Mutations in a minibinder against a CinA C-terminal domain-containing protein

The starting design was an 87-residue minibinder that laid its beta sheet and neighbouring loops against a CinA C-terminal domain-containing protein from the Terrabacteria group. All structures and binding effects described here were predicted by computation, and none was measured.

Target sequence: MNKVVELLIKNNKTISTMESCTGGALVNAITNIPGASEVLKFSAVTYSNEYKIKLGVDSKIIDKYTVYSIETADEMSKVISNYTNSNYGVGITGKLSRPDINNPYGEDNLVFVSIYNKDNNKYYHKEIKVDKITREENKNIIIEEIITMLINIIN

Starting binder sequence: QNPYEPLDLEIDGYALRARQDDDDLNVRVRFPDGNLLLANVTNPDSDDGAEIDFHGSDGSPIESPEQEAIIREAVRRAVRAFRASRQ

The predicted pose of the binder on its target:
Amino acid sequence: MNKVVELLIKNNKTISTMESCTGGALVNAITNIPGASEVLKFSAVTYSNEYKIKLGVDSKIIDKYTVYSIETADEMSKVISNYTNSNYGVGITGKLSRPDINNPYGEDNLVFVSIYNKDNNKYYHKEIKVDKITREENKNIIIEEIITMLINIIN
Amino acid sequence: QNPYEPLDLEIDGYALRARQDDDDLNVRVRFPDGNLLLANVTNPDSDDGAEIDFHGSDGSPIESPEQEAIIREAVRRAVRAFRASRQ
Repeated sequence: MNKVVELLIKNNKTISTMESCTGGALVNAITNIPGASEVLKFSAVTYSNEYKIKLGVDSKIIDKYTVYSIETADEMSKVISNYTNSNYGVGITGKLSRPDINNPYGEDNLVFVSIYNKDNNKYYHKEIKVDKITREENKNIIIEEIITMLINIIN
Repeated sequence: QNPYEPLDLEIDGYALRARQDDDDLNVRVRFPDGNLLLANVTNPDSDDGAEIDFHGSDGSPIESPEQEAIIREAVRRAVRAFRASRQ
């Protein structure tokens, strides 16, 4: 994460995030870095479909593809970038563990990550299968993958 | 056409999904080996003005000019099919 914040500062870029299953682990990793306040504008943990929709995620996308999809992650990343006028938006949705009886669709232990670059309207995707014992370990895997993606993307 | 209805295609063993995103098209390209590439197409309705910019789905660079040419042609065909599907 140090390298990510360094690249954002160097390139005069800002980032915002919309998390679901990671519960704020991404924004926590960012805020642990000195200088994070220069680059991080806003982060939301939208743990329900209602609050994703209230922030501007299109309900028709969730209806069509379910909340457990890259299409929903793309909505999350674009929405948070637009809401904050940040150069980069990150959207994270998926399942970290066993089947959710309230949302029985989607593959267990599959997490969708979308990074949106507002400057050029480009999306970046990762589908991450998490297989560790604890949810915390699985969150750490997801955060490391996002760090790798951001290092490749930020210029 | 409903902008939320993507067009799925198979071209030369690649699985492509084209969808409308504001004024642009986004085309996801899945290789036979499962690797993903994403294309952004600006001015997709222009015969000569459409621009295709693509990268590895995780932001990694594409390292083969030959593969780039094949994928660019596949994306161009998907854009034409998407335009035709709206008629």

Binder N26, L38, D53 and H55 rested on the target strand running from N121 to E127. Binder D21 and D24 hydrogen bonded to target Y123 and N121, respectively, and the backbone of binder S57 paired with that of target H125. Alongside, a target helix offered salt bridges: E71 to binder R17, D74 to binder R19, and K78 to binder D21 and D22. In the binder's N-terminal loop, Y4, E5 and P6 met the target stretch from D58 to Y65. Each variant was made from the best design so far, called the template, and compared with it.

The first variant, Y4D in the binder's N-terminal loop, improved predicted binding. The tyrosine had lain against target D58, K60 and I61 and hydrogen bonded to D58, whereas the aspartate made no lasting contact. Binder R19 also stopped packing against target D74. These losses do not explain the gain, although a negative charge may suit the neighbourhood of target K60 and K64. Y4D was carried forward.

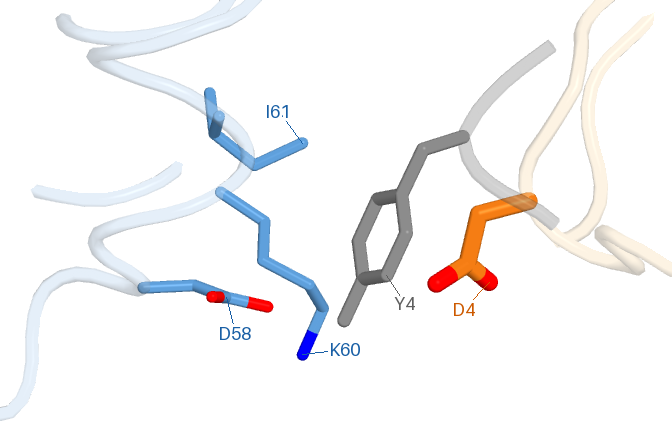
Binder mutation Y4D, with the old side chain in gray, the new one in orange and target D58, K60 and I61 in blue. Only one of the repeated predictions is pictured each time, with dashes for its possible hydrogen bonds; the text counts only contacts that most of the models share.

L38M, on binder strand 4, left predicted binding essentially unchanged. The branched leucine had spanned target Y123, Y124 and H125, while methionine reached only H125, and binder N40 lost its hydrogen bond to the backbone of target N121. The broader packing of leucine seemed dispensable, but methionine offered no advantage and was not kept.

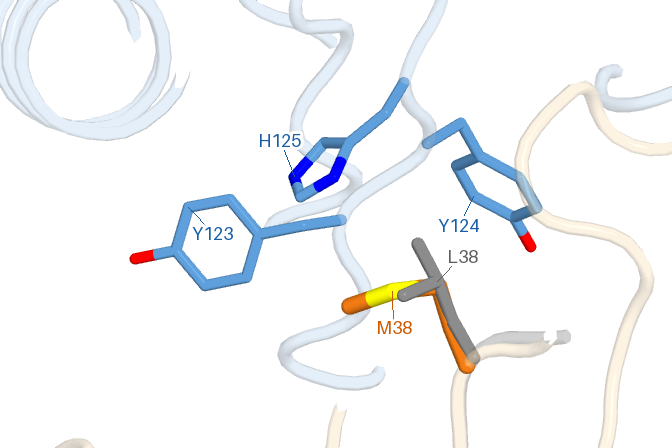
Binder mutation L38M beside target Y123, Y124 and H125.

With R28I/L38H/H55W/S57L, the modelled interaction became far weaker, and the binder could no longer be placed reliably. In the template, binder R28 had grazed target I70, L38 had covered target Y123 to H125, H55 had lain against target K122 and Y124, and S57 had paired with the backbone of target H125. A bulky tryptophan may have crowded the target strand, but no single mutation could be blamed. The set was dropped.

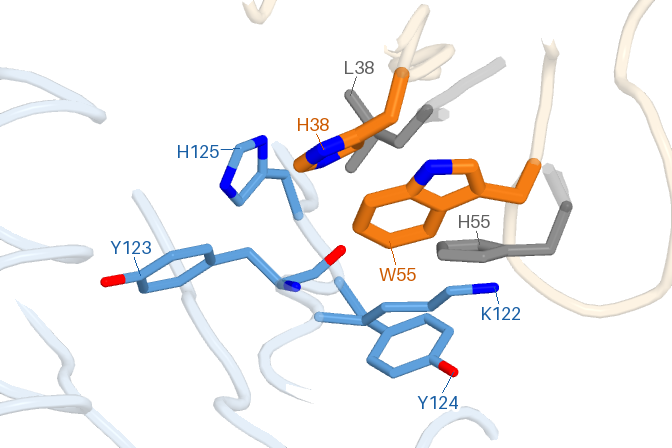
Binder mutations L38H and H55W with target K122, Y123, Y124 and H125.

H55E, on binder strand 5, scored far below the template and gave no dependable pose. The histidine ring had fitted against target K122 and Y124. Glutamate might in principle pair with the lysine, but it lacks a flat ring and is costly to shield from water. This site probably needed packing more than an extra negative charge, and H55 stayed.

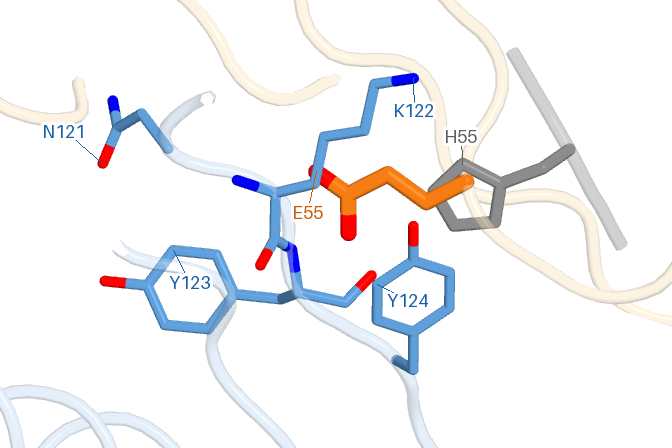
Binder mutation H55E laid onto the template's pose, with target N121, K122, Y123 and Y124.

Predicted binding was greatly reduced by R19D/D21K/S57E/D58N, which left the binder's position uncertain. Binder R19 and D21 had formed salt bridges with target D74 and K78, so reversing both charges would set like against like. The set also removed the charge that binder D58 offered to target K126, and put an acid at binder position 57, where the backbone met target H125. Repulsion at the helix was a plausible cause, though it was not isolated. The template was retained.

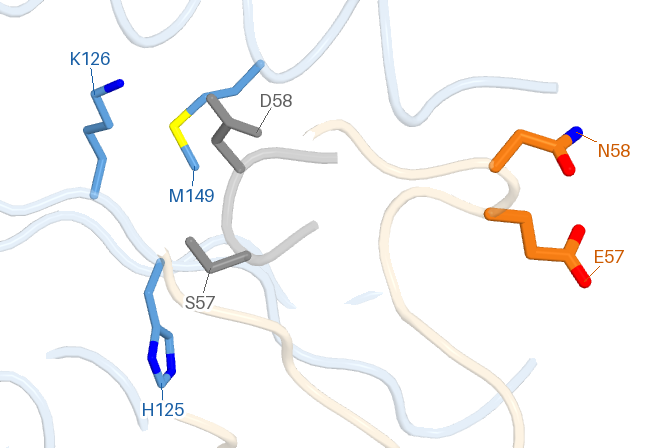
Binder mutations D58N and S57E laid onto the template's pose, near target H125, K126 and M149.

F54L, on binder strand 5, made the modelled interaction much stronger. Neither phenylalanine nor leucine kept steady contact with the target, but the adjacent binder H55 gained a hydrogen bond to the backbone of target Y123. Neighbouring side chains on a strand point to opposite faces, so position 54 probably faced the binder's interior, where a smaller residue may have let the strand settle against the target. This variant became the template.

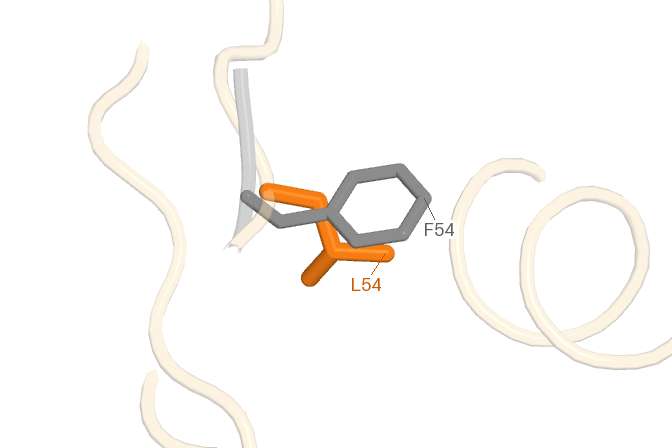
Binder mutation F54L, with no target residue near enough to be drawn.

The Q1L/R17K/D53F/G56R variant scored far below the new template, with no trustworthy placement on the target. Binder Q1 had made no steady contact, but R17 had formed a salt bridge with target E71, and D53 with target K122. Lysine kept the positive charge with a shorter reach, while phenylalanine gave up the negative charge altogether. Arginine also added bulk where binder G56 had just brushed target Y124. Any of these could have contributed, and none was kept.

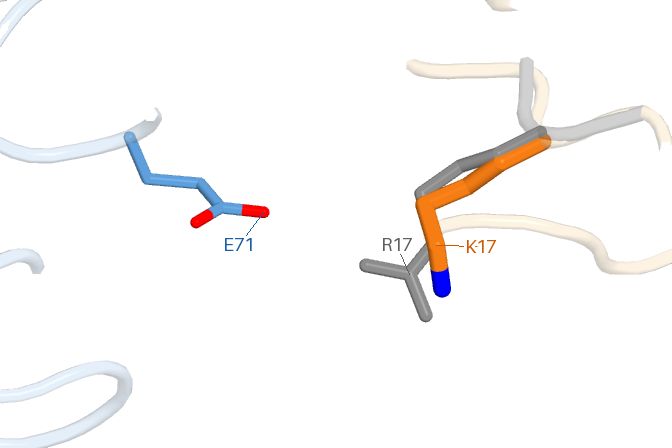
Binder mutation R17K laid onto the template's pose, with target E71.

Predicted binding was stronger with N26Q, on binder strand 3. Like the asparagine, the glutamine lay against target Y123, and it added a hydrogen bond to the backbone of target N121. The extra methylene probably brought the amide within reach of that backbone. N26Q joined Y4D and F54L in the template.

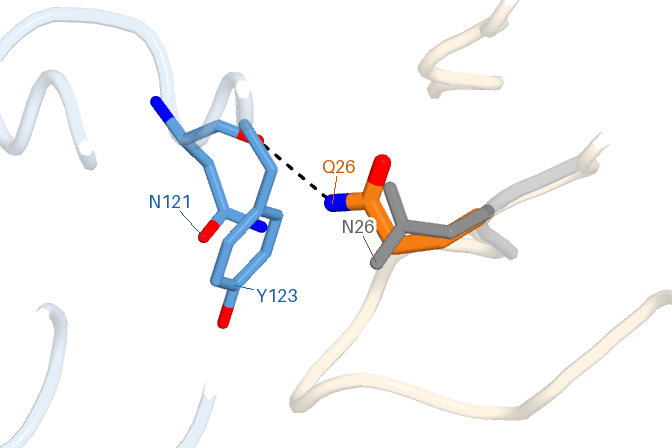
Binder mutation N26Q with target N121 and Y123.

P6A/A15R/G56N/S57G scored above the template. Little changed at the mutated sites: binder A6 still grazed target Y65, though no longer K64, position 15 remained without steady contact, N56 brushed target Y124, and G57 kept the backbone hydrogen bond to target H125. Elsewhere, binder Q1 came to rest on target I61, hydrogen bonded to the backbone of target E71 and used its own backbone to bond to target E75. The salt bridges from binder E5 to target K64 and from binder D58 to target K126 were lost. A better seated N-terminus may have outweighed those losses, but no one mutation could be credited. All four were carried forward.

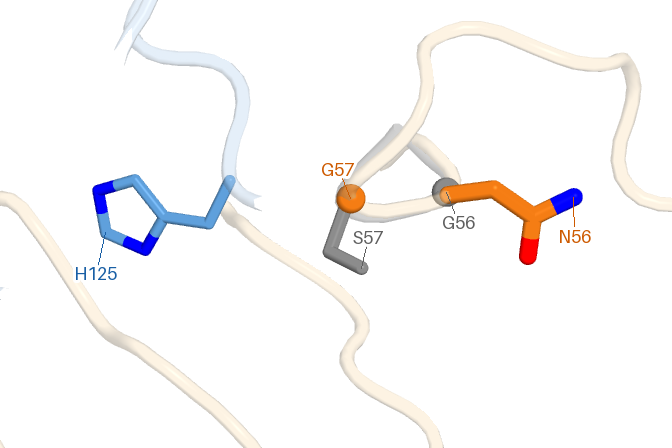
Binder mutations S57G and G56N beside target H125.

D58E, in the binder loop after strand 5, sharply reduced predicted binding and left no reliable pose. The backbone of binder D58 had hydrogen bonded to target N152. Glutamate has the same charge and could offer the same backbone bond, so that contact does not explain the result. The shorter aspartate may have helped shape the loop, and it was retained.

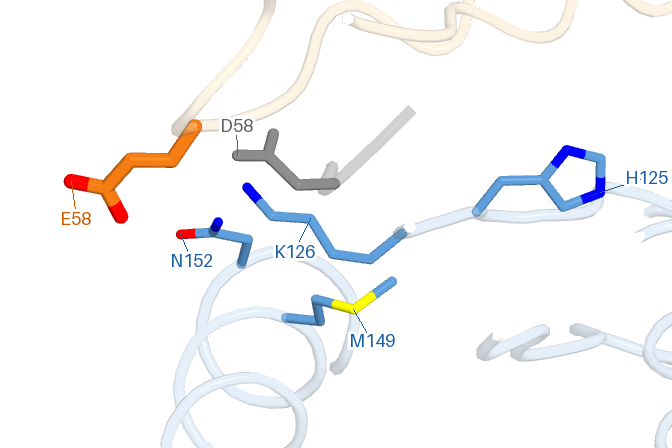
Binder mutation D58E laid onto the template's pose, with target H125, K126, M149 and N152.

L38S scored about level with the template. Serine traded the leucine's packing across target Y123, Y124 and H125 for a hydrogen bond to H125. Together with L38M, this suggested that binder position 38 could meet H125 through either polar or nonpolar contact. The template kept leucine.

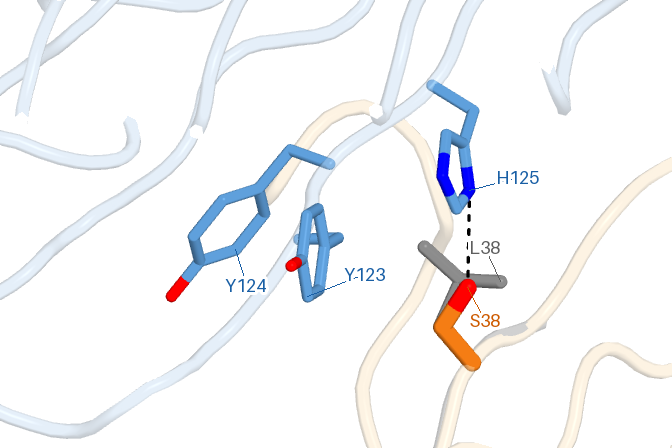
Binder mutation L38S with target Y123, Y124 and H125.

After A6V, in the binder's N-terminal loop, the modelled interaction was about as strong as before. Valine, like alanine, only skimmed target Y65, while binder P3 lost its packing against Y65 and binder L38 against target Y123. The larger side chain apparently found nothing useful to fill, and it was not adopted.

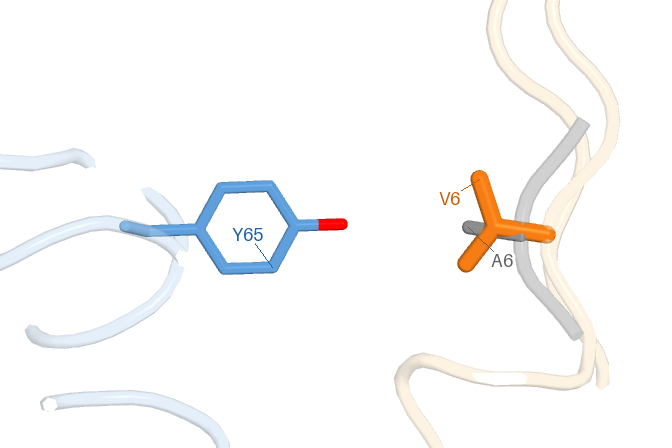
Binder mutation A6V near target Y65.

G59L made predicted binding far weaker, and the complex lost its well-defined arrangement. Binder G59 had sat in a loop, in light contact with target Y124, N152 and I153. There may have been no room for a leucine, or the loop may have needed backbone angles that glycine adopts most easily. The glycine stayed, an example of a residue that mattered despite touching very little.

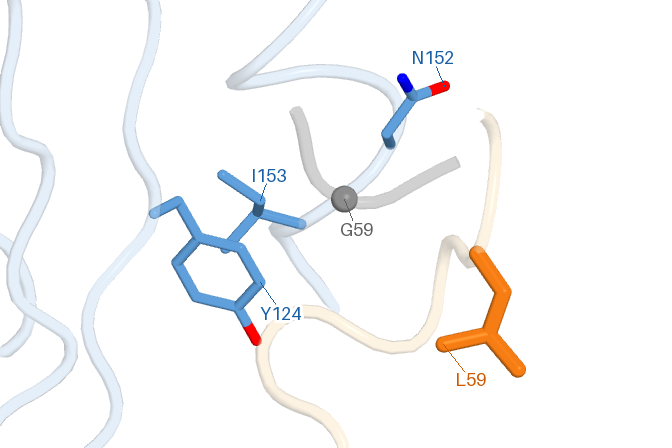
Binder mutation G59L laid onto the template's pose, with target Y124, N152 and I153.

The reversion Q26N weakened the modelled interaction. Asparagine still lay against target Y123 but lost the hydrogen bond to the backbone of target N121. Binder Q1 also lost its packing against target I61 and E75 and its bond to the backbone of target E71. This mirrored N26Q and supported the idea that the longer amide was useful, so Q26 was kept.

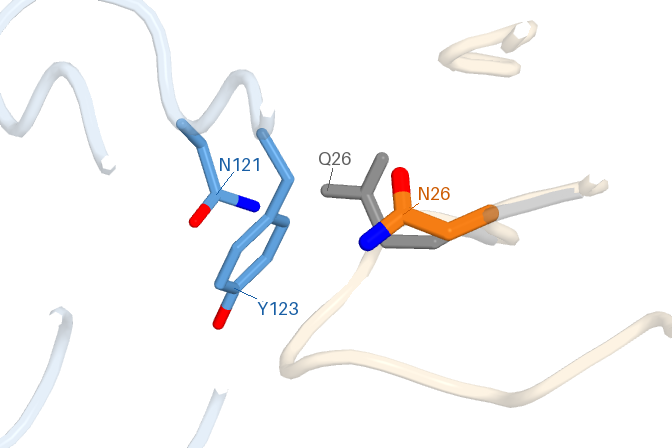
Binder mutation Q26N with target N121 and Y123.

D4E/R19L/D21Q/D22E scored far below the template. Binder position 4 grazed target K64 as before, but the salt bridges from binder R19 to target D74 and from binder D21 and D22 to target K78 disappeared, along with the hydrogen bonds from D21 to target N121 and Y123. Binder L19 only brushed target Y65 and E71, Q21 only brushed target D74 and Y123, and E22 had no steady partner. Binder R28 gained packing against target E71 and H125, while binder Q1 lost contacts with target E75 and binder R17 its packing against target Y65. Loss of the charge pairs was the likeliest cause, although the mutations were not separated. The set was discarded.

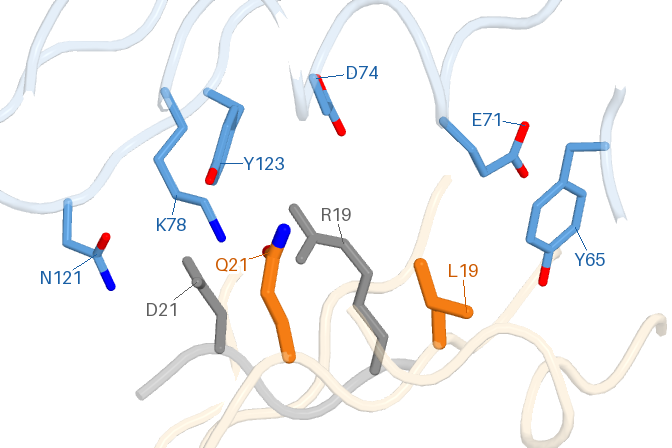
Binder mutations D21Q and R19L with target Y65, E71, D74, K78, N121 and Y123.

With P3A, predicted binding was effectively unchanged. The binder's proline had lain across target K60, I61, K64 and Y65, whereas alanine kept only the packing against K60 and the hydrogen bond from its backbone to K64. The wider contact of the ring apparently added little, and the template stayed as it was.

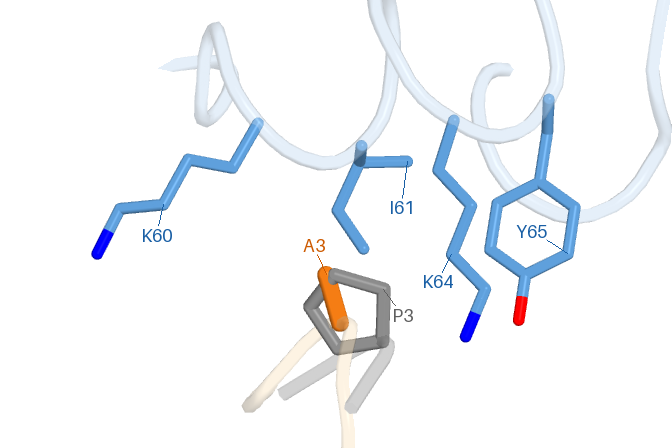
Binder mutation P3A with target K60, I61, K64 and Y65.

The best design overall was Y4D/P6A/A15R/N26Q/F54L/G56N/S57G. Its predicted binding was far stronger than that of the starting design, and its interface was modelled with confidence.

Final binder sequence: QNPDEALDLEIDGYRLRARQDDDDLQVRVRFPDGNLLLANVTNPDSDDGAEIDLHNGDGSPIESPEQEAIIREAVRRAVRAFRASRQ

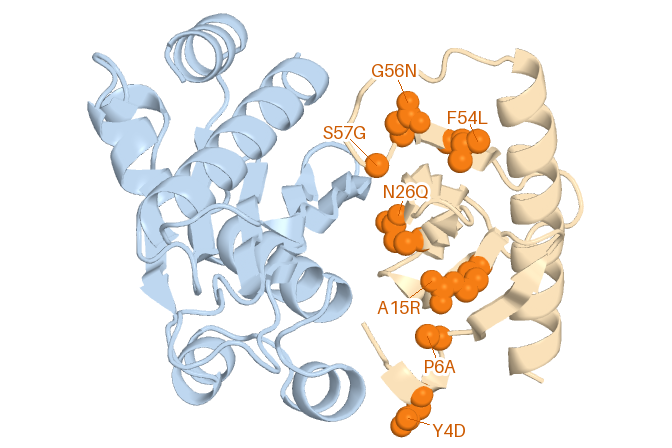
The whole final complex, with the target in pale blue, the binder in pale orange and the side chains that differ from the start as orange spheres.

Along the target strand from N121 to E127, the predictions favored a binder that combined side-chain packing with hydrogen bonds to the target's backbone. That meant histidine at binder position 55 against target K122 to Y124, glutamine at 26 to reach target N121, and a backbone at 57 able to pair with target H125, as both serine and glycine did. Leucine was preferred to phenylalanine at binder position 54, apparently through an indirect effect, and the following loop did best with D58 and G59.

The favored designs also matched the target's charges, with binder R17 and R28 facing target E71, R19 facing target D74, D21 and D22 facing target K78, R30 facing target E127, and D53 facing target K122. Support for these pairs came from the modelled contacts and from combined mutations, so their individual worth remained unknown. Binder positions 3, 6 and 38 tolerated the single substitutions tried, and position 4 did better with aspartate than tyrosine. The predictions argued against glutamate at binder position 55 or 58, a shorter amide at 26, bulk at 59, and sets of mutations that reversed or removed the charges facing the target helix.